# Minibinder design against a GrpB family protein

The target was a GrpB family protein from Methylococcaceae, possibly a single domain of it. Its binding site combined helices bearing hydrophobic and charged side chains with neighbouring strands and loops.

Target sequence: MDCKDYNPLAPIVAKHLAQIILSSLPDIQIMHFGSTAVEGCTGKGIIDLMVLYSNGGLENVKTKLDELGFQKQTTRDPFPETRPMRVGSFEYGGNVFQLHIHVIEKNSPEAVELIEFKNSLRADSGLRDQYVMVKKSILSQGITDPFDYCKAKEQFIKKVSHLHSAFSDTSILEKQDNQLF

The starting binder had 67 residues in three helices: SRSRSRSMMRIMMRALREMIRFFSEFEESGEGLPSPEELAEFFEFLDEILSENGFSLEQFFSLFFMF

Computed backbone of the complex, before any changes:
């Protein structure tokens, strides 16, 4: 999978999707965030939207998003249904945009911190460049999904465990020091 | 607990800062990319931080790196 440059259609698609969601949920606040919301920020081209609900609105938002055709995550470690992320795709201008719709309580610490992070990326080109560099580095390592990471982690753990067994034999001196009791 | 819920994003933001720091060190040193062993060890470190607060690497990446 390739890291994609910033797609200027992403804000247009995000605004359009926000209008669709607001038509069904006129009392929520919705914000575009993540790398596609920051000019010059590269990534996989996923559009992240934050749907911010007020007191008691969680289940209504979930119902309306499901009715609009957004889907639950089918991954190994989905966000809990108390703070869900819905997924989908949208085709526009010859591009297919993957969608992450986060349902978060308005004014929660999470919502505040995500907004501040977006603002920091827009205001600080140094931070933005570091963030982009990290995303490019991760993708260039071939880490395109969590399963690939789990395989790499498992292989590393097996390797270190083998070396520790060899070091335990070489660490007999440390054991003998402990056995001086 | 409510106090741990309020600090959830602090933990996520700490993990993000550690990620940026880790990769920036390789970029600045001119060593290129971390080895698979270094990367696995670093992700284990992140996973420990996140797991103590009930979060996974998958959730972290979905939020910030969009895999």
């Amino acid at each position: 999978m390739d890291c994609k440059d910033y797609n200027p259609l992403a804000p247009i698609v995000a605004k359009h999707l926000a209008q669709i969601i607001l038509s069904s949920l006129p009392d929520i606040q919705i914000m575009h965030f993540g790398s596609t919301a920051v000019e010059g920020c590269t990534g996989k081209g996923i559009i992240d939207l934050m749907v911010l609900y007020s007191n008691g609105g969680l289940e209504n938002v979930k119902t309306k998003l499901d009715e609009l055709g957004f889907q639950k995550q089918t991954t190994r470690d989905p966000f809990p249904e108390t703070r869900p992320m819905r997924v989908g795709s949208f085709e526009y201008g010859g591009n297919v945009f993957q969608l992450h719709i986060h349902v978060i309580e308005k004014n929660s610490p999470e919502a505040v911190e995500l907004i501040e992070f977006k603002n920091s990326l827009r205001a600080d080109s140094g931070l933005r460049d570091q963030y982009v560099m990290v995303k490019k580095s991760i993708l260039s390592q071939g880490i395109t999904d969590p399963f690939d990471y789990c395989k790499a982690k498992e292989q590393f753990i097996k390797k270190v465990s083998h070396l520790h067994s060899a070091f335990s034999d070489t660490s007999i001196l440390e054991k003998q020091d402990n056995q001086l009791f | 607990s409510r106090s741990r819920s309020r600090s959830m994003m602090r933990i996520m933001m700490r993990a993000l800062r550690e990620m940026i720091r880790f990769f920036s060190e390789f970029e600045e040193s001119g060593e290129g990319l971390p080895s698979p062993e270094e990367l696995a060890e670093f992700f284990e470190f992140l996973d420990e931080i996140l797991s103590e607060n009930g979060f996974s690497l998958e959730q972290f990446f979905s939020l910030f790196f969009m895999f």

All structures and binding outcomes here were computed, with no affinity measurements behind them. Mutated residues always belong to the binder, and their contact partners to the target.

## Helix 1 and helix 3

Round 1 introduced M8D, F23L, E41I and Q59Y. Phe23 had rested against target Met133, Val134, Ser137 and Ile138, while Gln59 hydrogen-bonded to the Pro78 backbone and touched Phe79. Met8 had grazed Glu110, and Glu41 had no steady partner. The variant was predicted to bind far worse than the start. It could not be placed reliably, leaving the cause unclear.

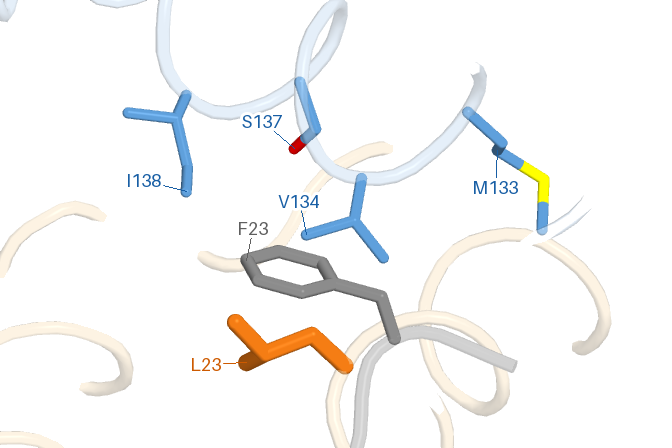
F23L beside target Met133, Val134, Ser137 and Ile138, with the old side chain gray, the new one orange and target residues blue. Throughout, dashed lines are the polar contacts of just the one model drawn; the text follows the consensus of the predictions, so the two can differ.

Round 2 paired E27K with F65D. Glu27 had lain against target Met133, and Phe65 against Tyr131, Val134, Lys135 and Ile138. The modelled interaction got stronger, and this variant became the current lead. In a shifted pose, Lys27 only brushed Met133, while Asp65 touched Ile46 and hydrogen-bonded to His100, despite the like charge of nearby target Asp48. Binder Arg10 gained a backbone hydrogen bond with Glu113. A polar residue at 65 may have favored this new seating, though neither mutation was tested alone.

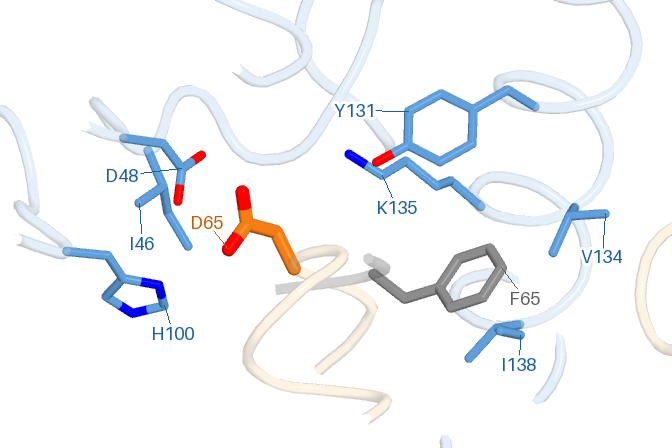
F65D with target Ile46, Asp48, His100, Tyr131 and Ile138.

Round 3 tried S56H and Q59G. Ser56 had touched target Asp77, and Gln59 still held the Pro78 backbone and Phe79. The result was a far poorer predicted binder than the current lead. Neither new residue kept a steady contact, and the pose moved. Losing this hold on the target loop probably mattered, and glycine may also have destabilized helix 3.

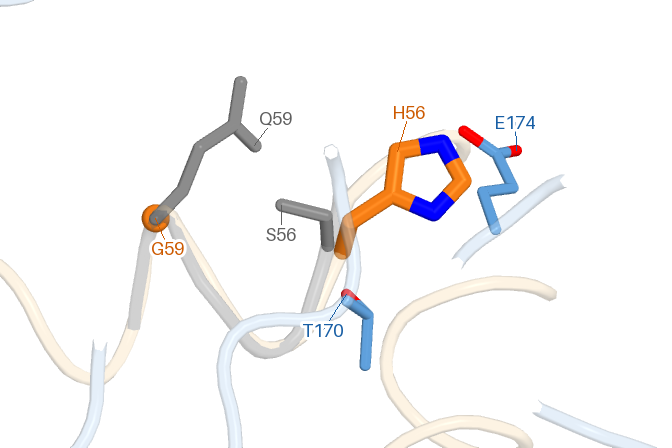
Q59G and S56H with target Thr170 and Glu174, the old binder overlaid on the new pose.

## The end of helix 3 and the flanking helices

Round 4 combined E37D, E41D, F64Q and M66L. Both glutamates had skimmed target Phe156, and Met66 had touched Val134 and Ile138. Phe64 had packed against Phe117 and Tyr131, with backbone hydrogen bonds to Tyr131 and Lys135. Predicted binding fell sharply. No dependable pose emerged, but removing a ring from an aromatic patch was one plausible cause.

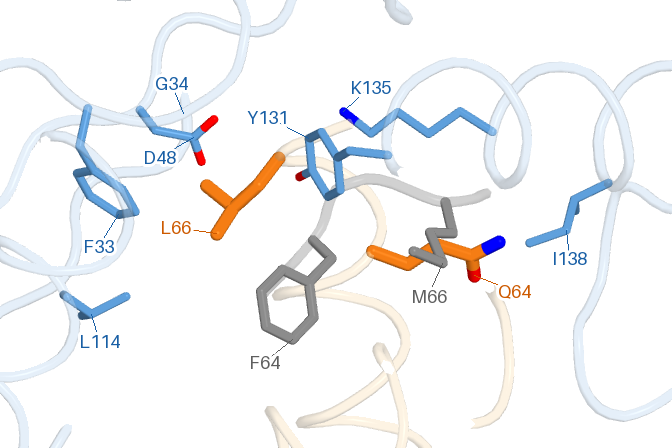
M66L and F64Q on the earlier pose, near target Phe33, Leu114, Tyr131 and Ile138.

Round 5 made S5T, M9I, F23W and F64W. Ser5 had grazed target Ser108 and Glu110, and Met9 had covered Glu110, Glu113 and Leu114. Phe23 sat on the patch around Val134, and Phe64 on Phe117 and Tyr131. This design came out far behind in the prediction. As the pose shifted, Ile9 lost Leu114, Trp23 lost Met133 and Trp64 lost Phe117, while Thr5 had no steady partner. The larger rings may have fitted poorly despite remaining aromatic.

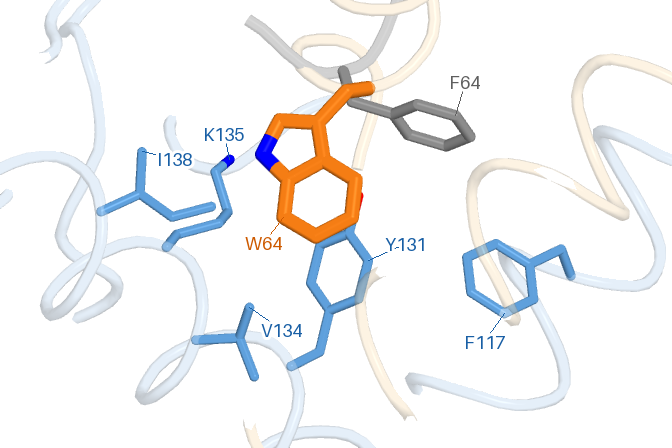
F64W among target Phe117, Tyr131, Val134, Lys135 and Ile138.

Round 6 brought together F23L, E37D, Q59N and L63Q. Phe23 and Gln59 had retained their starting contacts, Glu37 had skimmed target Phe156, and Leu63 had lightly touched Phe79, Arg83, His102 and Leu114. The modelled interaction became much weaker, with no trustworthy pose. Shorter side chains at 23 and 59 might have fallen short of their partners.

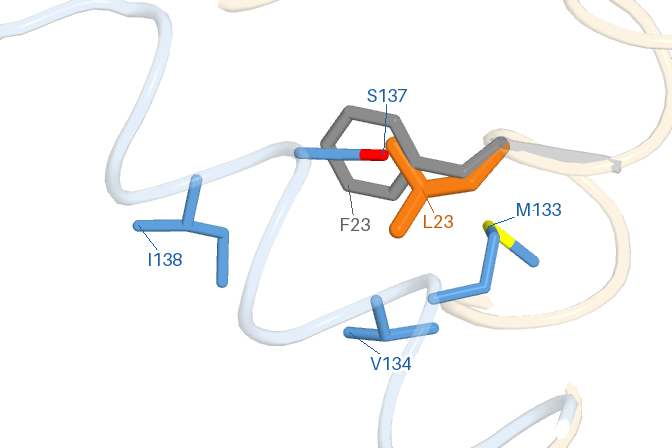
F23L on the earlier pose, with target Met133, Val134, Ser137 and Ile138.

Round 7 tested M19Q, A40K, E41D and L63E. Met19 had leaned on target Val134 and Ile138, and Ala40 on Lys153. Glu41 and Leu63 had made only their glancing contacts. The set was predicted to weaken binding greatly, and the binder found no clear placement. Polar groups facing hydrophobic surface, or a new lysine beside target Lys153, could have been responsible.

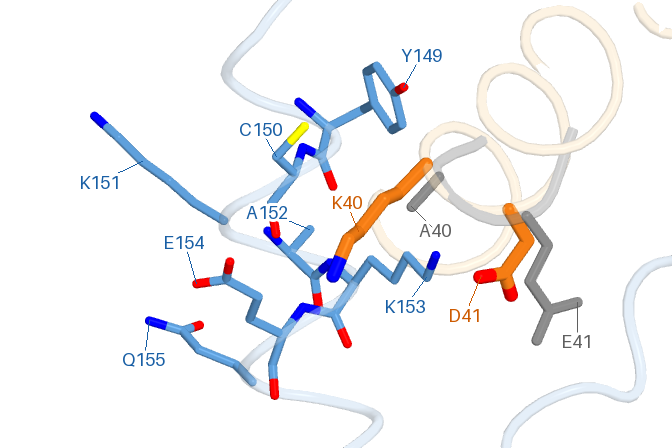
A40K and E41D on the earlier pose, alongside target Tyr149 through Gln155.

Round 8 consisted of D47Y and M66E. Asp47 had lacked a steady partner, whereas Met66 lay against target Val134 and Ile138. The variant was predicted to bind far worse, and its pose was uncertain. The cost of burying a carboxylate in place of methionine seemed the likelier cause, although Tyr47 could not be excluded.

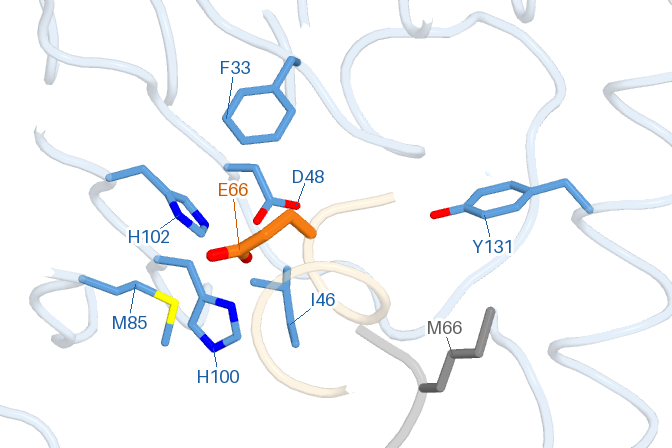
M66E on the earlier pose, with target Phe33, Ile46, Asp48, His100 and His102.

## The aromatic contacts and the body of helix 3

Round 9 introduced F43V and F64M. Phe43 had met target Tyr149, and Phe64 had met Phe117 and Tyr131. The modelled interaction got weaker. Val43 made no lasting contact, and Met64 kept Tyr131 but lost Phe117. Binder Asp65 also lost its hydrogen bond to His100. The smaller side chains probably covered the target's rings less well.

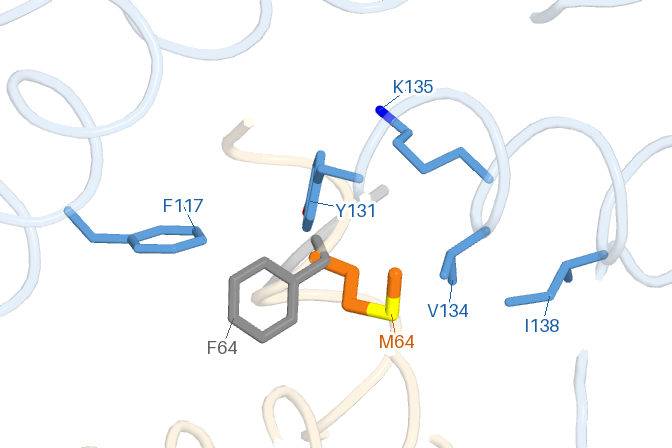
F64M with target Phe117, Tyr131, Val134, Lys135 and Ile138.

Round 10 paired F23M with L57W. Phe23 had occupied the patch around target Val134, and Leu57 had touched Tyr149. The design fell far behind in the prediction. With no reliable pose, contacts could not explain the loss, but hydrophobicity alone appeared insufficient at one or both positions.

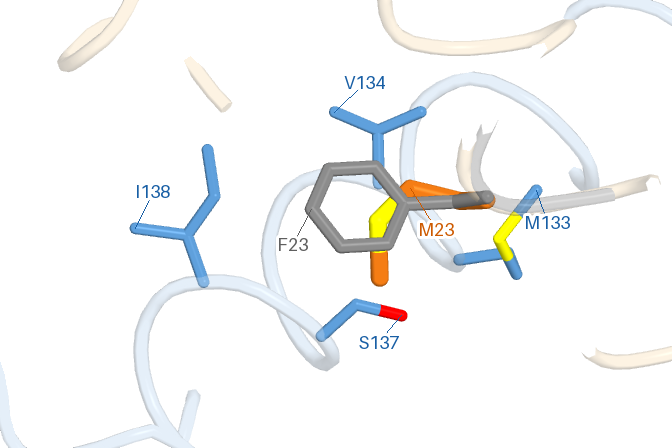
F23M on the earlier pose, beside target Met133, Val134, Ser137 and Ile138.

Round 11 made S24G and S62E. Ser24 had brushed target Met133, and Ser62 had rested on Met85. The variant was a better predicted binder and became the current lead. Both new residues kept the same partners, while binder Leu33 gained Ser140 and Pro36 gained Ile157 and Val160. A subtle adjustment may have helped, but contacts at the mutated positions did not explain the gain.

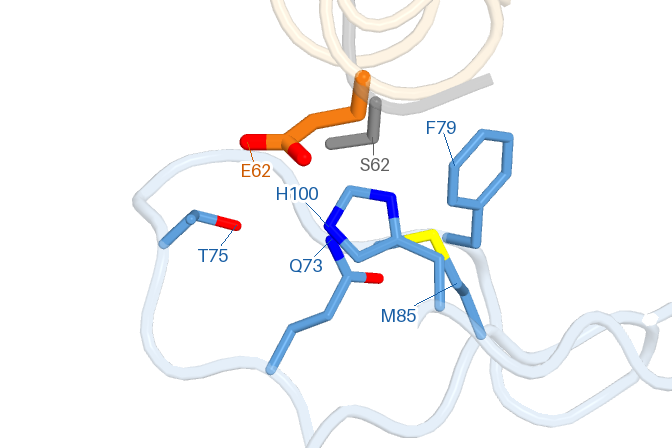
S62E with target Gln73, Thr75, Phe79, Met85 and His100.

Round 12 combined R10Y, L16W, F61R and D65W. Arg10 had formed a salt bridge with target Glu113, Leu16 had packed against Phe117 and Tyr131, and Phe61 against Pro146. Asp65 had touched Ile46 and hydrogen-bonded to His100. Binding was predicted to be much weaker than for the new lead, and no convincing pose formed. Crowding by the tryptophans and the loss of polar pairings were both possible reasons.

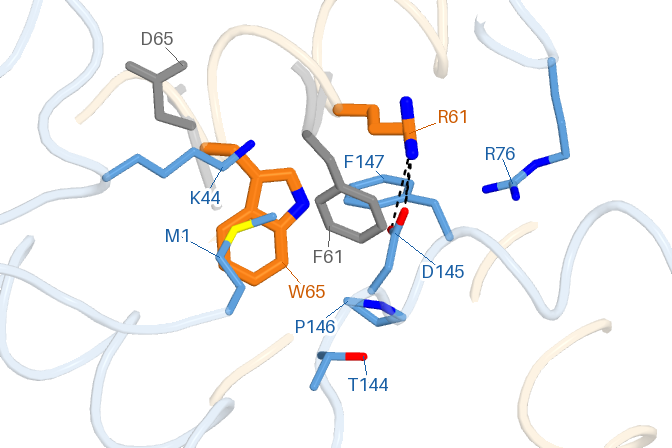
D65W and F61R with target Lys44, Arg76, Asp145, Pro146 and Phe147.

## The start of helix 1 and the first loop

Round 13 tried M9N, L33M, P36S and F67L. Met9 had covered target Glu110, Glu113, Leu114 and Phe117, and Leu33 had touched Ser140 and Gln141. Pro36 had lain against Ile157, Val160, Ser161 and His164, and Phe67 against Ile138, Ile143, Thr144 and Pro146. This was a far poorer predicted binder. Asn9 reached only Pro109 and Glu110, Met33 lost Ser140, Ser36 had no steady partner and Leu67 lost Ile138. Reduced hydrophobic contact at several places probably added up.

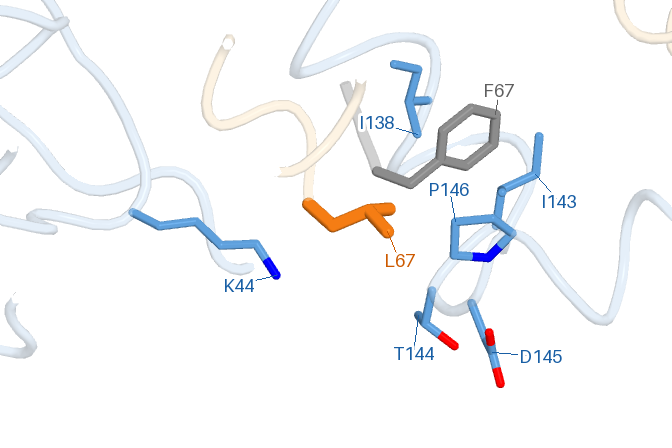
F67L with target Lys44, Ile138, Ile143, Thr144 and Pro146.

Round 14 tested L33E and E44S. Leu33 had touched target Ser140 and Gln141, and Glu44 had formed a salt bridge with Lys153. Predicted binding was about the same, so the current lead stayed. Glu33 hydrogen-bonded to Gln141, perhaps offsetting the lost salt bridge, while Ser44 only grazed Tyr149 and Cys150.

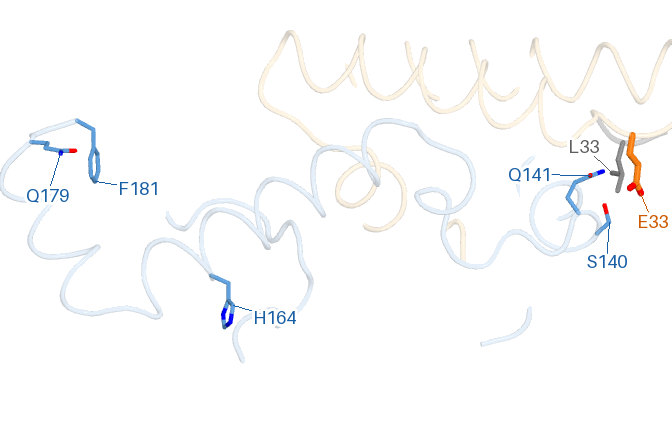
L33E with target Ser140, Gln141 and His164.

Round 15 combined M8L and M9K with L33E and E44S. Met8 had touched target Phe79, Arg83 and Glu110, and Met9 had covered Glu110, Glu113, Leu114 and Phe117. Leu33 and Glu44 had the partners just described. The variant came out ahead in the prediction and became the current lead.

In a shifted pose, Leu8 took over Glu110, Glu113 and Leu114, while Lys9 lay against Glu113 and Glu116. Glu33 touched Gln141, and Ser44 hydrogen-bonded to the Lys151 backbone. Binder Arg10 lost Glu113, but Met12 gained Phe117, and Met13 and Leu16 gained Leu127. Since L33E and E44S had been neutral together, the gain probably depended on M8L, M9K or both. Leucine may have preserved hydrophobic cover while lysine suited the acidic surroundings.

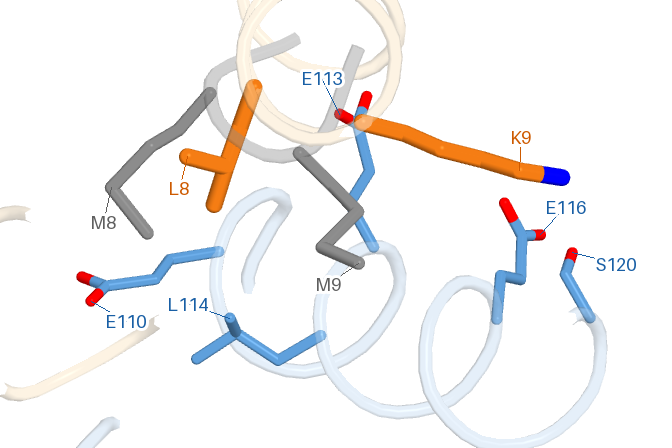
M9K and M8L with target Glu110, Glu113, Leu114 and Glu116, the old binder overlaid on the new pose.

## The whole interface

The round 15 design was the best overall and was predicted to bind far better than the start. It carried M8L, M9K, S24G, E27K, L33E, E44S, S62E and F65D.

Final sequence: SRSRSRSLKRIMMRALREMIRFFGEFKESGEGEPSPEELAEFFSFLDEILSENGFSLEQFFELFDMF

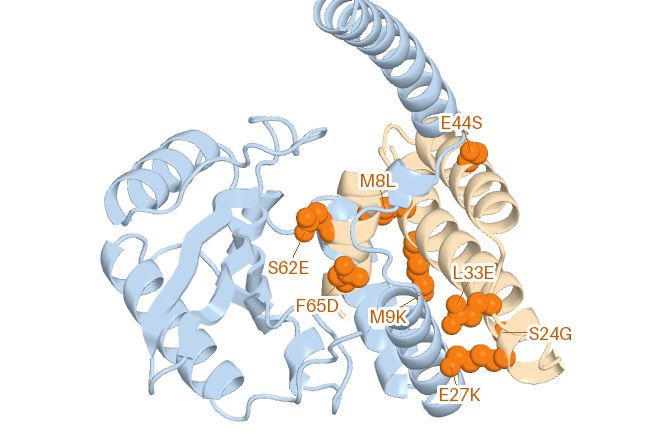
The final complex, with the target pale blue, the binder pale orange and side chains that differ from the start as orange spheres.

The predictions favored a hydrophobic face on helix 1. Binder Leu8, Met12, Met13, Leu16, Met19 and Phe23 covered target Leu114, Phe117, Leu127, Tyr131, Val134 and Ile138, with Lys9 at the acidic edge. They also favored keeping binder Phe43 against Tyr149 and Phe64 against Tyr131. Binder Met66 ended up against Phe33 and His102, and Phe67 among Phe33, Leu114, Phe117 and Leu121.

Toward the target's loops and strands, the favored design also used polar side chains. Binder Glu58 and Gln59 hydrogen-bonded to the loop from Thr75 to Pro78, Glu62 bonded to His100, and Asp65 formed a salt bridge with Lys44.

The predictions disfavored designs that replaced binder Phe23, Gln59 or Phe64, even with similar residues, or that put polar side chains at 19, 63 or 66. Every round changed several residues, so these preferences were better supported for combinations than for any single position.